The binder covers a surface of an Activator of HSP90 ATPase 1 family protein from Bacteroidota where helices, strands and their connecting loops meet. It is a minibinder of 77 residues, with strands followed by two helices. All structures and binding changes described here come from computational predictions, not measurements.

Target sequence: MDRTKIELEYIFRASPALLYTFFTTPAALVRWFCDEVDINGTTYTFVWSGSEEVAELVEDIENELVRFEFEDYEPGEYLELKMEKSPVTGETILTITDFCDADEVDDQRQLWDSQMKQLRQETGG

Starting binder sequence: RVRWEAVDGFLFVGRRFRVRDGDETIEIEVNAPFPADDREASKRVRRRVRRLLRFAKAQSDDMIAVILRIARRLQEQ

A model of the two together, with the target as the first chain:
């Protein structure tokens, strides 16, 4: 199956610092991303409906960028969350880089749109 | 082989989940063998199951068609 990189942008009123905590903290992650998560060092074990998925936090630049490598991704693939403050509006630009099967790009975008709607609700916009 | 019955709530671990479709609840059961002796094929199955579970978690009425499409692709593996 062909794998492809996708890149999505979202705008938040929440600061980069607040978003960063929502990407790295168990109590915050469970509010929008997963049902449960356990963190041991840089190893994140996420749970959805009792199904565990393991990722490694491989890059962590506080308030700027986090990158996870999931065990079930192909070599060299990752999930990256990059946070930048807009110089024009002062809002936060969140750039998500992810990988998916090429015939599932629209489905993956819809998933991120839905999860980002939840994240926006949890972070005040 | 996908069975469709959705109950107000959530899918269990593995291969079965429930989603709401308006006033109806659809249960989707996905039976996909995990090819234990083929690590790369096992990864593909796991990714699709995980995404299906994430869609079910994020489910709204508009997401039902997407969930069914993913479930069908998983069974075609």
């Amino acid at each position: 199956m062909d794998r492809t990189k996708i890149e999505l942008e979202y705008i938040f009123r929440a600061s980069p610092a607040l978003l960063y905590t929502f990407f790295t903290t168990p109590a915050a992650l469970v509010r929008w991303f997963c049902d449960e998560v356990d963190i041991n060092g840089t190893t994140y074990t996420f749970v959805w409906s009792g199904s565990e998925e393991v990722a490694e936090l491989v890059e962590d630049i506080e308030n700027e960028l986090v990158r996870f490598e999931f065990e079930d991704y192909e070599p060299g693939e990752y999930l990256e969350l990059k946070m930048e403050k807009s110089p024009v509006t002062g809002e936060t630009i969140l750039t998500i880089t992810d990988f998916c099967d090429a015939d599932e790009v629209d489905d993956q975008r819809q998933l991120w749109d839905s999860q980002m709607k939840q994240l926006r609700q949890e972070t005040g916009g | 082989r996908v069975r469709w019955e959705a109950v107000d709530g959530f899918l269990f671990v593995g291969r079965r989940f429930r989603v709401r479709d308006g006033d109806e609840t659809i249960e989707i059961e996905v039976n996909a063998p995990f090819p234990a002796d083929d690590r790369e094929a096992s990864k593909r199955v796991r990714r699709r199951v995980r995404r299906l579970l994430r869609f079910a978690k994020a489910q709204s009425d508009d997401m039902i068609a997407v969930i069914l499409r993913i479930a069908r692709r998983l069974q075609e593996q």

Each design makes replacements in the running best, initially the starting binder. Replacements carry forward only when a design becomes the new running best.

## Design 1: R50Q+R54P+K57R

These replacements alter three basic residues in the binder's first helix. The starting binder cannot be placed reliably on the target, so their original contacts are unknown. R50Q+R54P+K57R yields a binder predicted to grip the target less firmly than the running best. Its placement is also uncertain. Proline lacks the backbone NH that a helix needs for hydrogen bonding, which makes R54P a reasonable but unproven suspect.

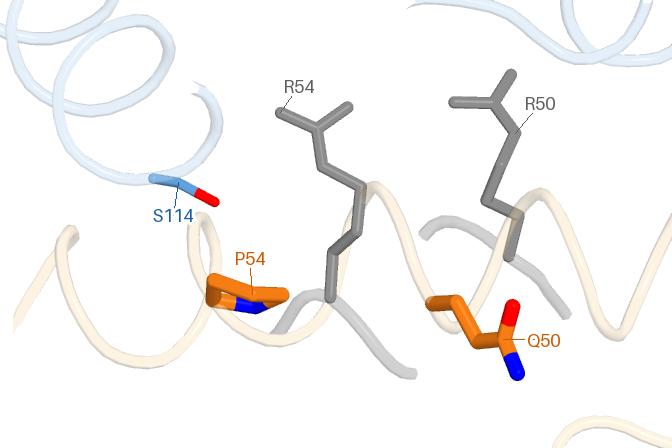
R54P and R50Q near target S114, with the old binder laid onto the new pose; old side chains are gray, new ones orange and target residues blue. The close-ups each come from a single predicted structure, whose polar contacts are dashed; only those that persist from model to model count as bonds in the text.

## Design 2: R51A+R69P+R73E

Binder R51 lies in the first helix, and R69 and R73 in the second, all without known partners. Following R51A+R69P+R73E, the modelled complex is less stable. No dependable pose emerges to explain this. A helical proline or the loss of positive charge against an acidic target could each contribute.

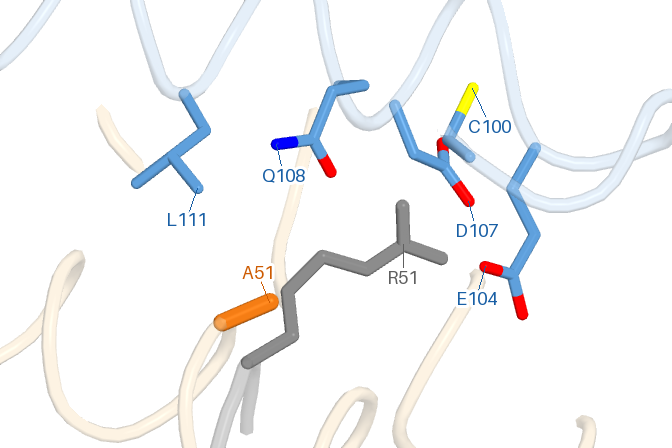
R51A with target C100, E104, D107, Q108 and L111.

## Design 3: V13I

This replacement adds a carbon to a branched side chain in the binder's second strand, whose contacts are unresolved. With V13I, predicted binding is essentially unaffected. The binder still has no clear placement, and the similarity of valine and isoleucine may be why so little changes.

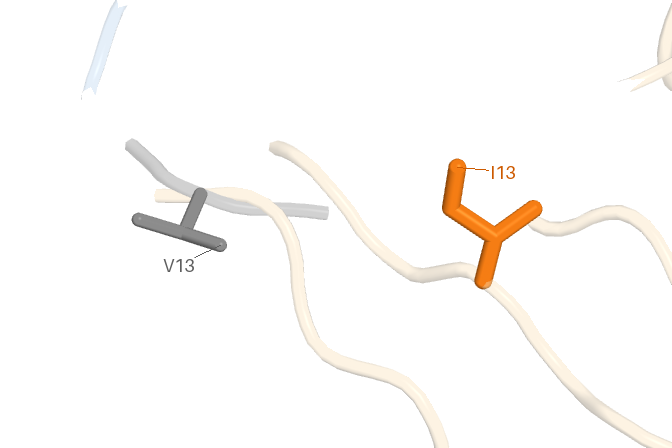
V13I, with the old binder laid onto the new pose and no target residue close enough to draw.

## Design 4: R47K+R50K

Two arginines in the binder's first helix, their partners undetermined, become lysines. The likely effect of R47K+R50K is that computed binding gets neither stronger nor weaker. Both positions keep their charge, but with the pose still unsettled, this says little about whether lysine can do arginine's job in a formed interface.

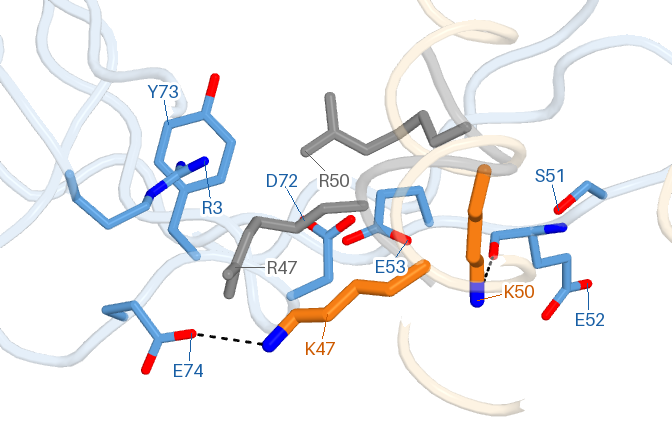
R47K and R50K with target R3, S51, E52, E53, D72, Y73 and E74.

## Design 5: R73F

Binder R73, in the second helix and without assignable contacts, trades its charge for an aromatic ring. With R73F, predicted binding goes up, and this design becomes the running best. The binder now has a credible pose, yet its F73 makes no consistent contact with the target. The benefit may be indirect, perhaps through the binder's own packing.

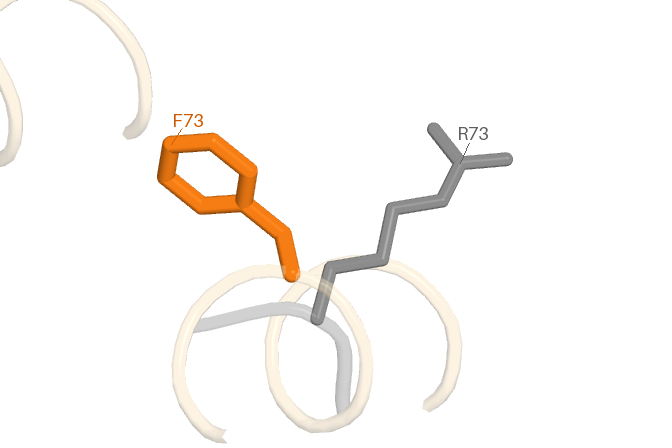
R73F, with the old binder laid onto the new pose and no target residue within drawing range.

## Design 6: I64A

Binder I64 also sits in the second helix and has no lasting contact with the target. If the binder takes on I64A, its engagement with the target is expected to be impaired. The alanine makes no steady contact either, but binder F17 leaves target S49, and binder R18 loses its salt bridge to target E36 and backbone hydrogen bond to target S49. The isoleucine may support the fold that positions those residues.

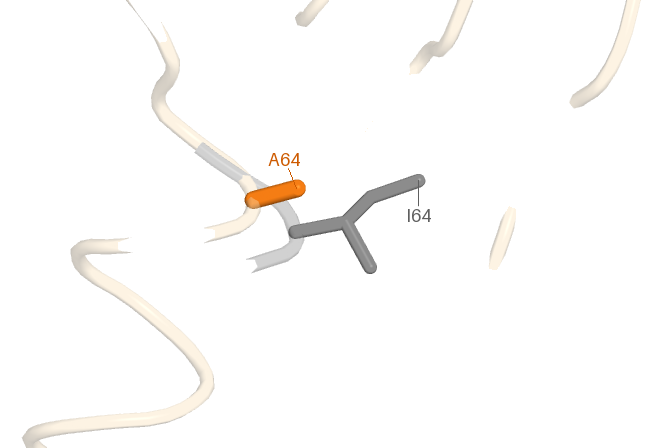
I64A, with the old binder laid onto the new pose and no target residue near enough to show.

## Design 7: R51S+R54Q

In the first helix, binder R51 lies against target E104, D107 and L111, forming a salt bridge with E104 and a hydrogen bond to target Q108. Binder R54 rests on target F33, W48, L111 and W112 and hydrogen-bonds to target Q115. R51S+R54Q yields a binder predicted to grip far less firmly than the running best. It can no longer be placed with confidence. Serine has neither the reach nor the charge to stand in for binder R51, a plausible cause, although this design does not separate the replacements.

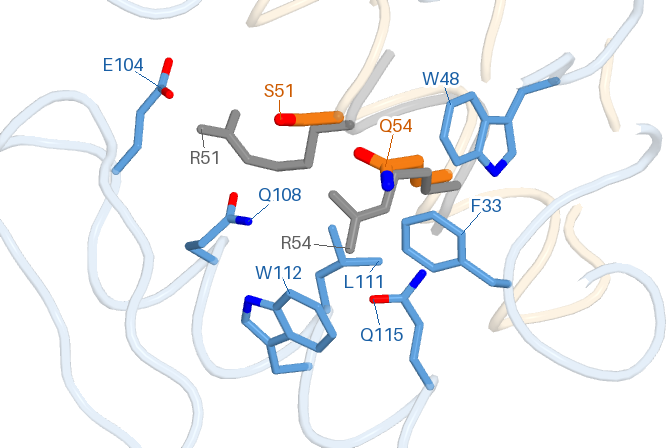
R51S and R54Q with target F33, W48, E104, Q108, L111, W112 and Q115.

## Design 8: K57R+F73R

Binder K57, at the end of the first helix, touches target F33 and C34, hydrogen-bonds to the C34 backbone and pairs with target D35. Binder F73 has no regular partner. Following K57R+F73R, the complex is predicted to be less stable.

The pose shifts. Binder R57 keeps the salt bridge and touches target C34 and W48, while binder R73 pairs with target E104 and D107. Meanwhile, binder F17 and R18 lose their hold around target S49 and E36. Undoing the helpful R73F may be the cost here, despite the new salt bridges.

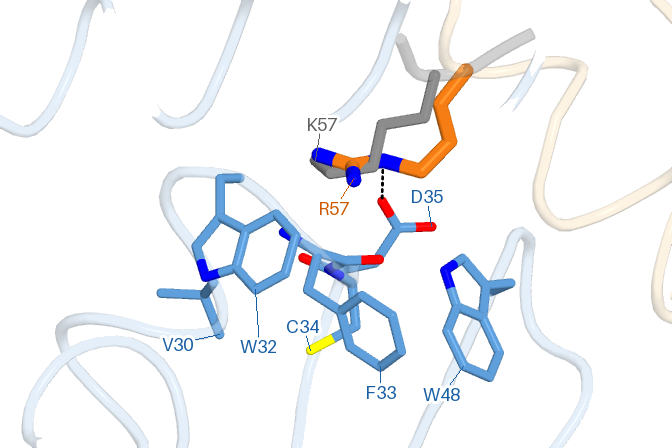
K57R with target V30, W32, F33, C34, D35 and W48.

## Design 9: L53A+K57R+M63D

In the first helix, binder L53 leans on target W48, and binder K57 engages target F33, C34 and D35. Binder M63, in the second helix, only grazes target S49. With L53A+K57R+M63D, predicted binding improves greatly, and all three replacements enter the running best.

Binder A53 still meets target W48. Binder R57 hydrogen-bonds to the backbones of target V30 and C34 while pairing with target D35, and binder D63 hydrogen-bonds to target Q110 and S114. Binder R1 and R15 take over from F17 and R18 at target S49. Aspartate's oxygens suit the polar face of the target helix, and the small alanine may allow a closer fit, but the gain belongs to the combination.

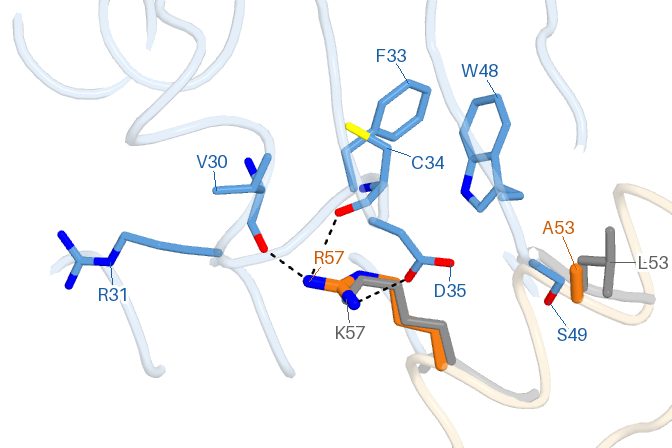
L53A and K57R with target V30, R31, F33, C34, D35, W48 and S49.

## Design 10: R48N

Binder R48, in the first helix, forms salt bridges with target D101 and E104. The predicted effect of R48N is that binding gets neither appreciably stronger nor weaker, so the running best stands. The asparagine hydrogen-bonds to target E104, and binder R44 picks up salt bridges to target D103 and E104. This neighbouring arginine may compensate for the lost charge.

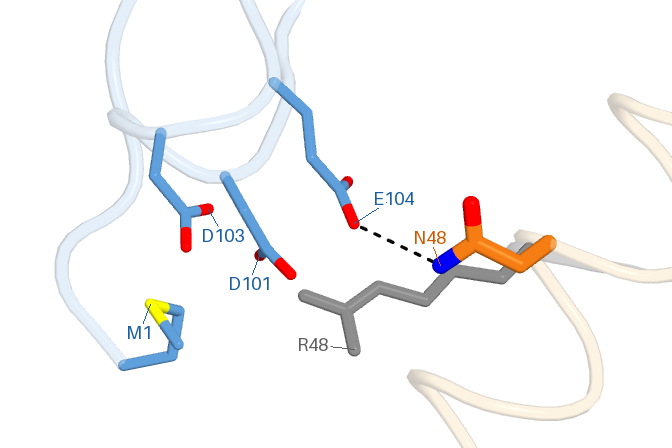
R48N with target M1, D101, D103 and E104.

## Design 11: R48W+A58I

Binder R48 pairs with target D101 and E104, while binder A58, in the loop between the helices, touches target Q115. With R48W+A58I, computed binding goes down. The tryptophan rests on and hydrogen-bonds to target E104, and the isoleucine spreads across target S114, Q115 and Q118. Hydrogen bonds disappear from binder R15, R54 and S60 to target S49, Q115 and S114, respectively. Added bulk at either site may disturb these polar contacts.

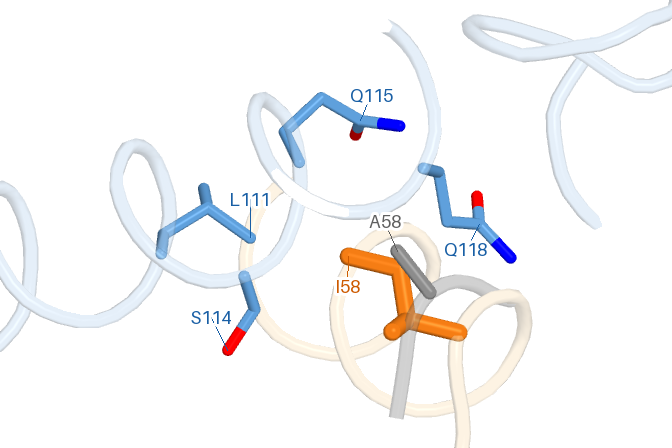
A58I with target L111, S114, Q115 and Q118.

## Design 12: E40R+R48Y+R57L

Along the first helix, binder E40 sits near the like-charged target E74, binder R48 pairs with target D101 and E104, and binder R57 holds target V30, C34 and D35. If the binder takes on E40R+R48Y+R57L, its engagement is predicted to be impaired.

Binder R40 finds no steady partner, and binder Y48 touches and hydrogen-bonds to target E104. Binder L57 keeps only its packing against target C34, while binder R47 loses target Y73 and E74. Leucine's side chain can form neither hydrogen bonds nor salt bridges, which probably contributes to the decline.

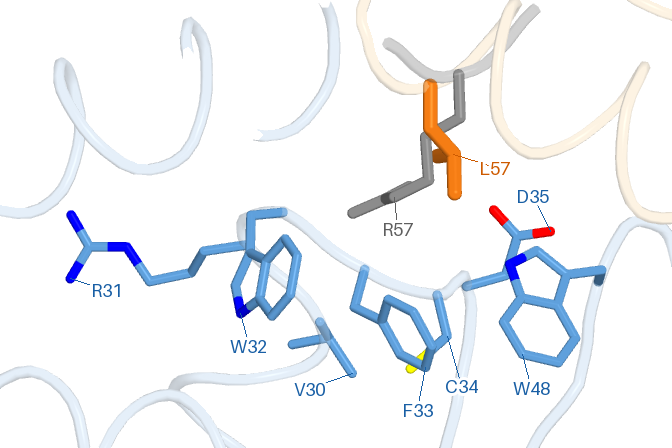
R57L with target V30, R31, W32, F33, C34, D35 and W48.

## Design 13: R57K+D63M

These replacements restore two starting residues. Binder R57 currently bonds to target D35 and the nearby backbone, and binder D63 to target Q110 and S114. R57K+D63M yields a binder expected to grip far less firmly than the running best, and its placement becomes unreliable. Since binder A53 remains, L53A alone appears insufficient for the gain in design 9. Binder R57, D63 or both seem to be needed.

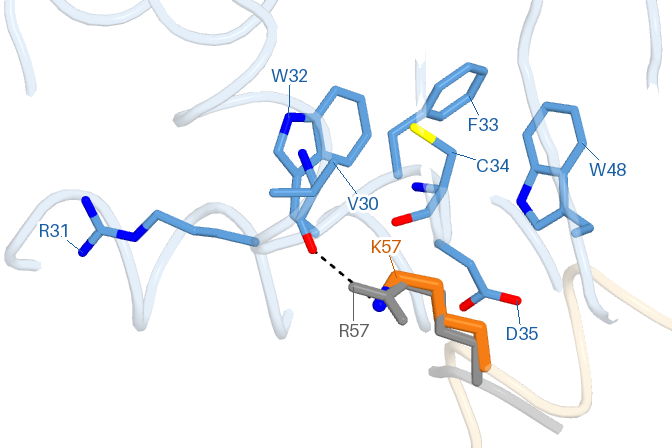
R57K with target V30, R31, W32, F33, C34, D35 and W48.

## Design 14: R44V+R47A+A53Q

In the first helix, binder R44 brushes target M1 and D101, and binder A53 touches target W48. Binder R47 lies against target D72, Y73 and the like-charged R3, hydrogen-bonds to the D72 backbone and pairs with target E74 and D101. Following R44V+R47A+A53Q, the modelled complex is much less stable.

Binder V44 and A47 make no sustained contact. Binder Q53 touches target W48 and S49 and bonds to the W48 backbone, but binder R1 and V2 let go of target S49 and S51. Losing the network around binder R47 is the likeliest cause, though the other replacements may share responsibility.

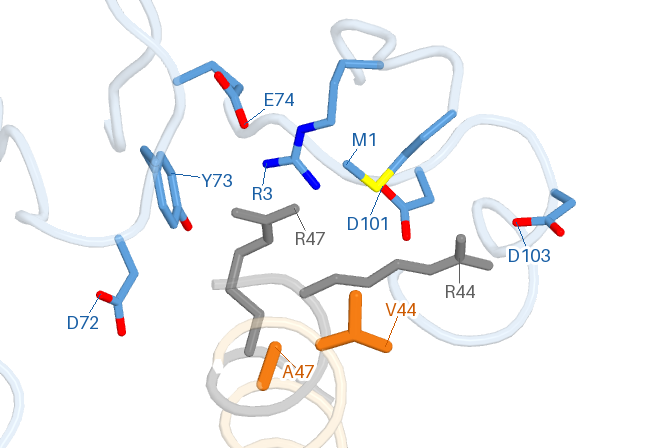
R44V and R47A with target M1, R3, D72, Y73, E74, D101 and D103.

## Design 15: G14S+R54Q

Binder G14, in the second strand, has no persistent target contact. Binder R54 rests on target W48 and L111 and hydrogen-bonds to target Q115. With G14S+R54Q, predicted binding improves, making this the running best.

Binder Q54 keeps the packing without the hydrogen bond, and binder S14 remains without a partner. Binder R57 gains target W48 and Q118, and binder R48 gains target D103, although some packing on target D72 and Y73 is lost. A neutral glutamine may suit the hydrophobic patch, or serine may steady the strand. The result also points toward R51S as the trouble in design 7, albeit in a different background.

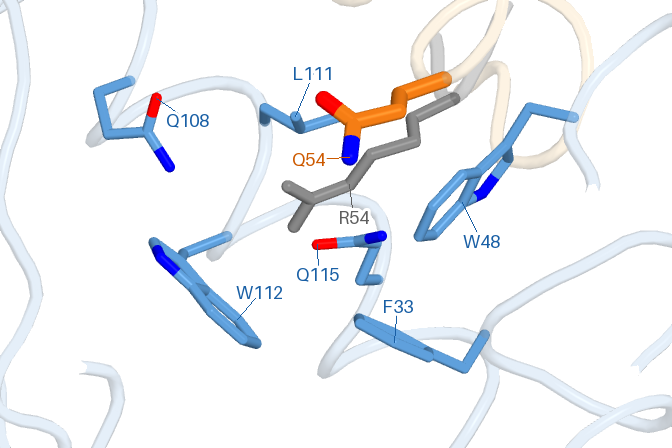
R54Q with target F33, W48, Q108, L111, W112 and Q115.

## Design 16: R48N+V66K

Binder R48 now pairs with target D101, D103 and E104, and binder V66, in the second helix, sits against target D107. The predicted effect of R48N+V66K is that binding gets much weaker. No trustworthy pose remains. Because R48N is tolerated in design 10, suspicion falls on the lysine, which may fit poorly despite the nearby acid. However, binder R48 may also matter more in this background.

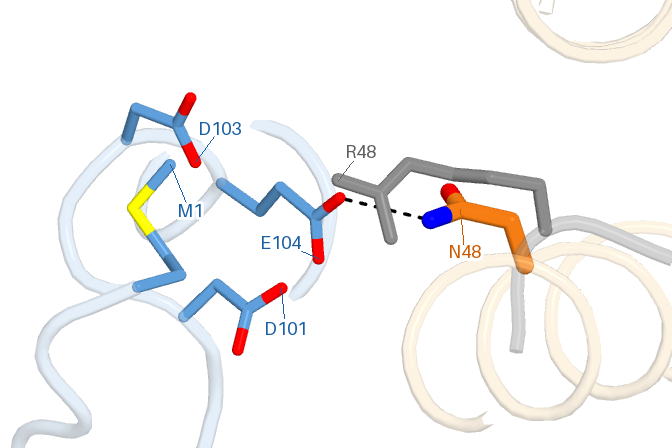
R48N with target M1, D101, D103 and E104.

## Design 17: R3V+V66A+F73R

Binder R3, in the first strand, and binder F73 have no steady partners, while binder V66 touches target D107. With R3V+V66A+F73R, predicted binding stays roughly put, and the running best is retained.

Binder V3 remains unengaged, binder A66 just reaches target D107 and Q110, and binder R73 pairs with target D103 and E104. Binder R48 loses its salt bridge to target D103, as binder K43 does to target E74. Gains and losses may cancel, and binder F73 appears dispensable in this setting.

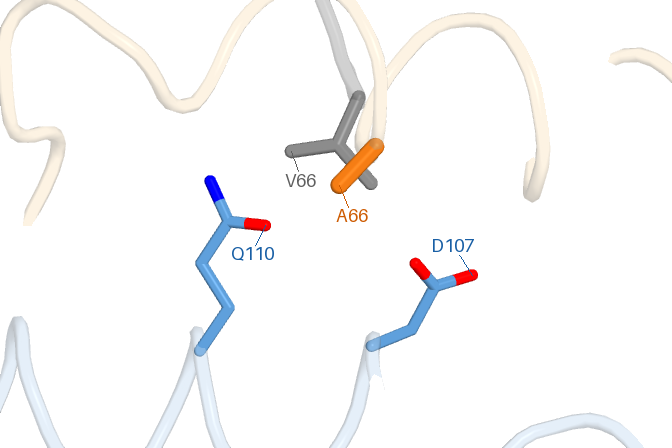
V66A with target D107 and Q110.

## What this target favors

The best binder overall is design 15, which carries G14S+L53A+R54Q+K57R+M63D+R73F and is predicted to bind far better than the start.

Its sequence: RVRWEAVDGFLFVSRRFRVRDGDETIEIEVNAPFPADDREASKRVRRRVRRLAQFARAQSDDDIAVILRIARFLQEQ

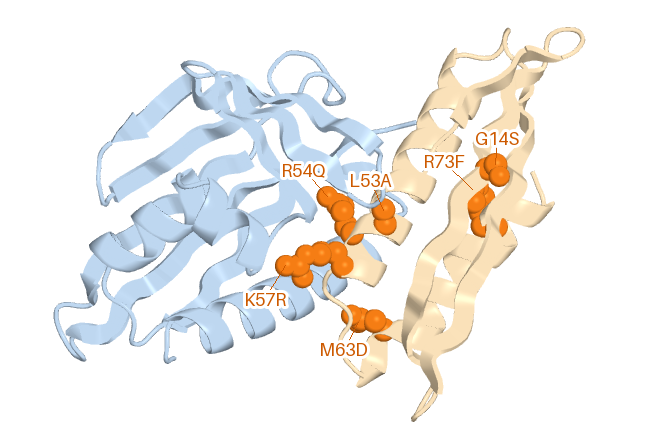
The whole final complex, with the target pale blue, the binder pale orange and side chains that differ from the start as orange spheres.

The predictions favor long, basic side chains where the binder's first helix faces the target's acids. Binder R47 pairs with target E74 and D101, and binder R51 engages target E104 and Q108. Binder K43, R48, R50 and, from the second helix, R69 add further salt bridges, though R48 can give way to asparagine in at least one background.

Around target W48 and L111, neutral packing residues are favored, supplied by binder A53, Q54 and F55. Beside that patch, arginine at binder position 57 reaches both target D35 and the backbone of target V30, R31 and C34. Target Q110 and S114 suit short hydrogen-bonding partners such as binder D63, supported by binder S60.

The predictions also favor keeping binder I64 and, less certainly, a small residue at 58 and a compact hydrophobic one at 66. They caution against helical prolines, short side chains at binder positions 47 and 51, leucine at 57 and lysine at 66. Most of this evidence comes from combined replacements, so it supports the overall pattern more firmly than any single choice.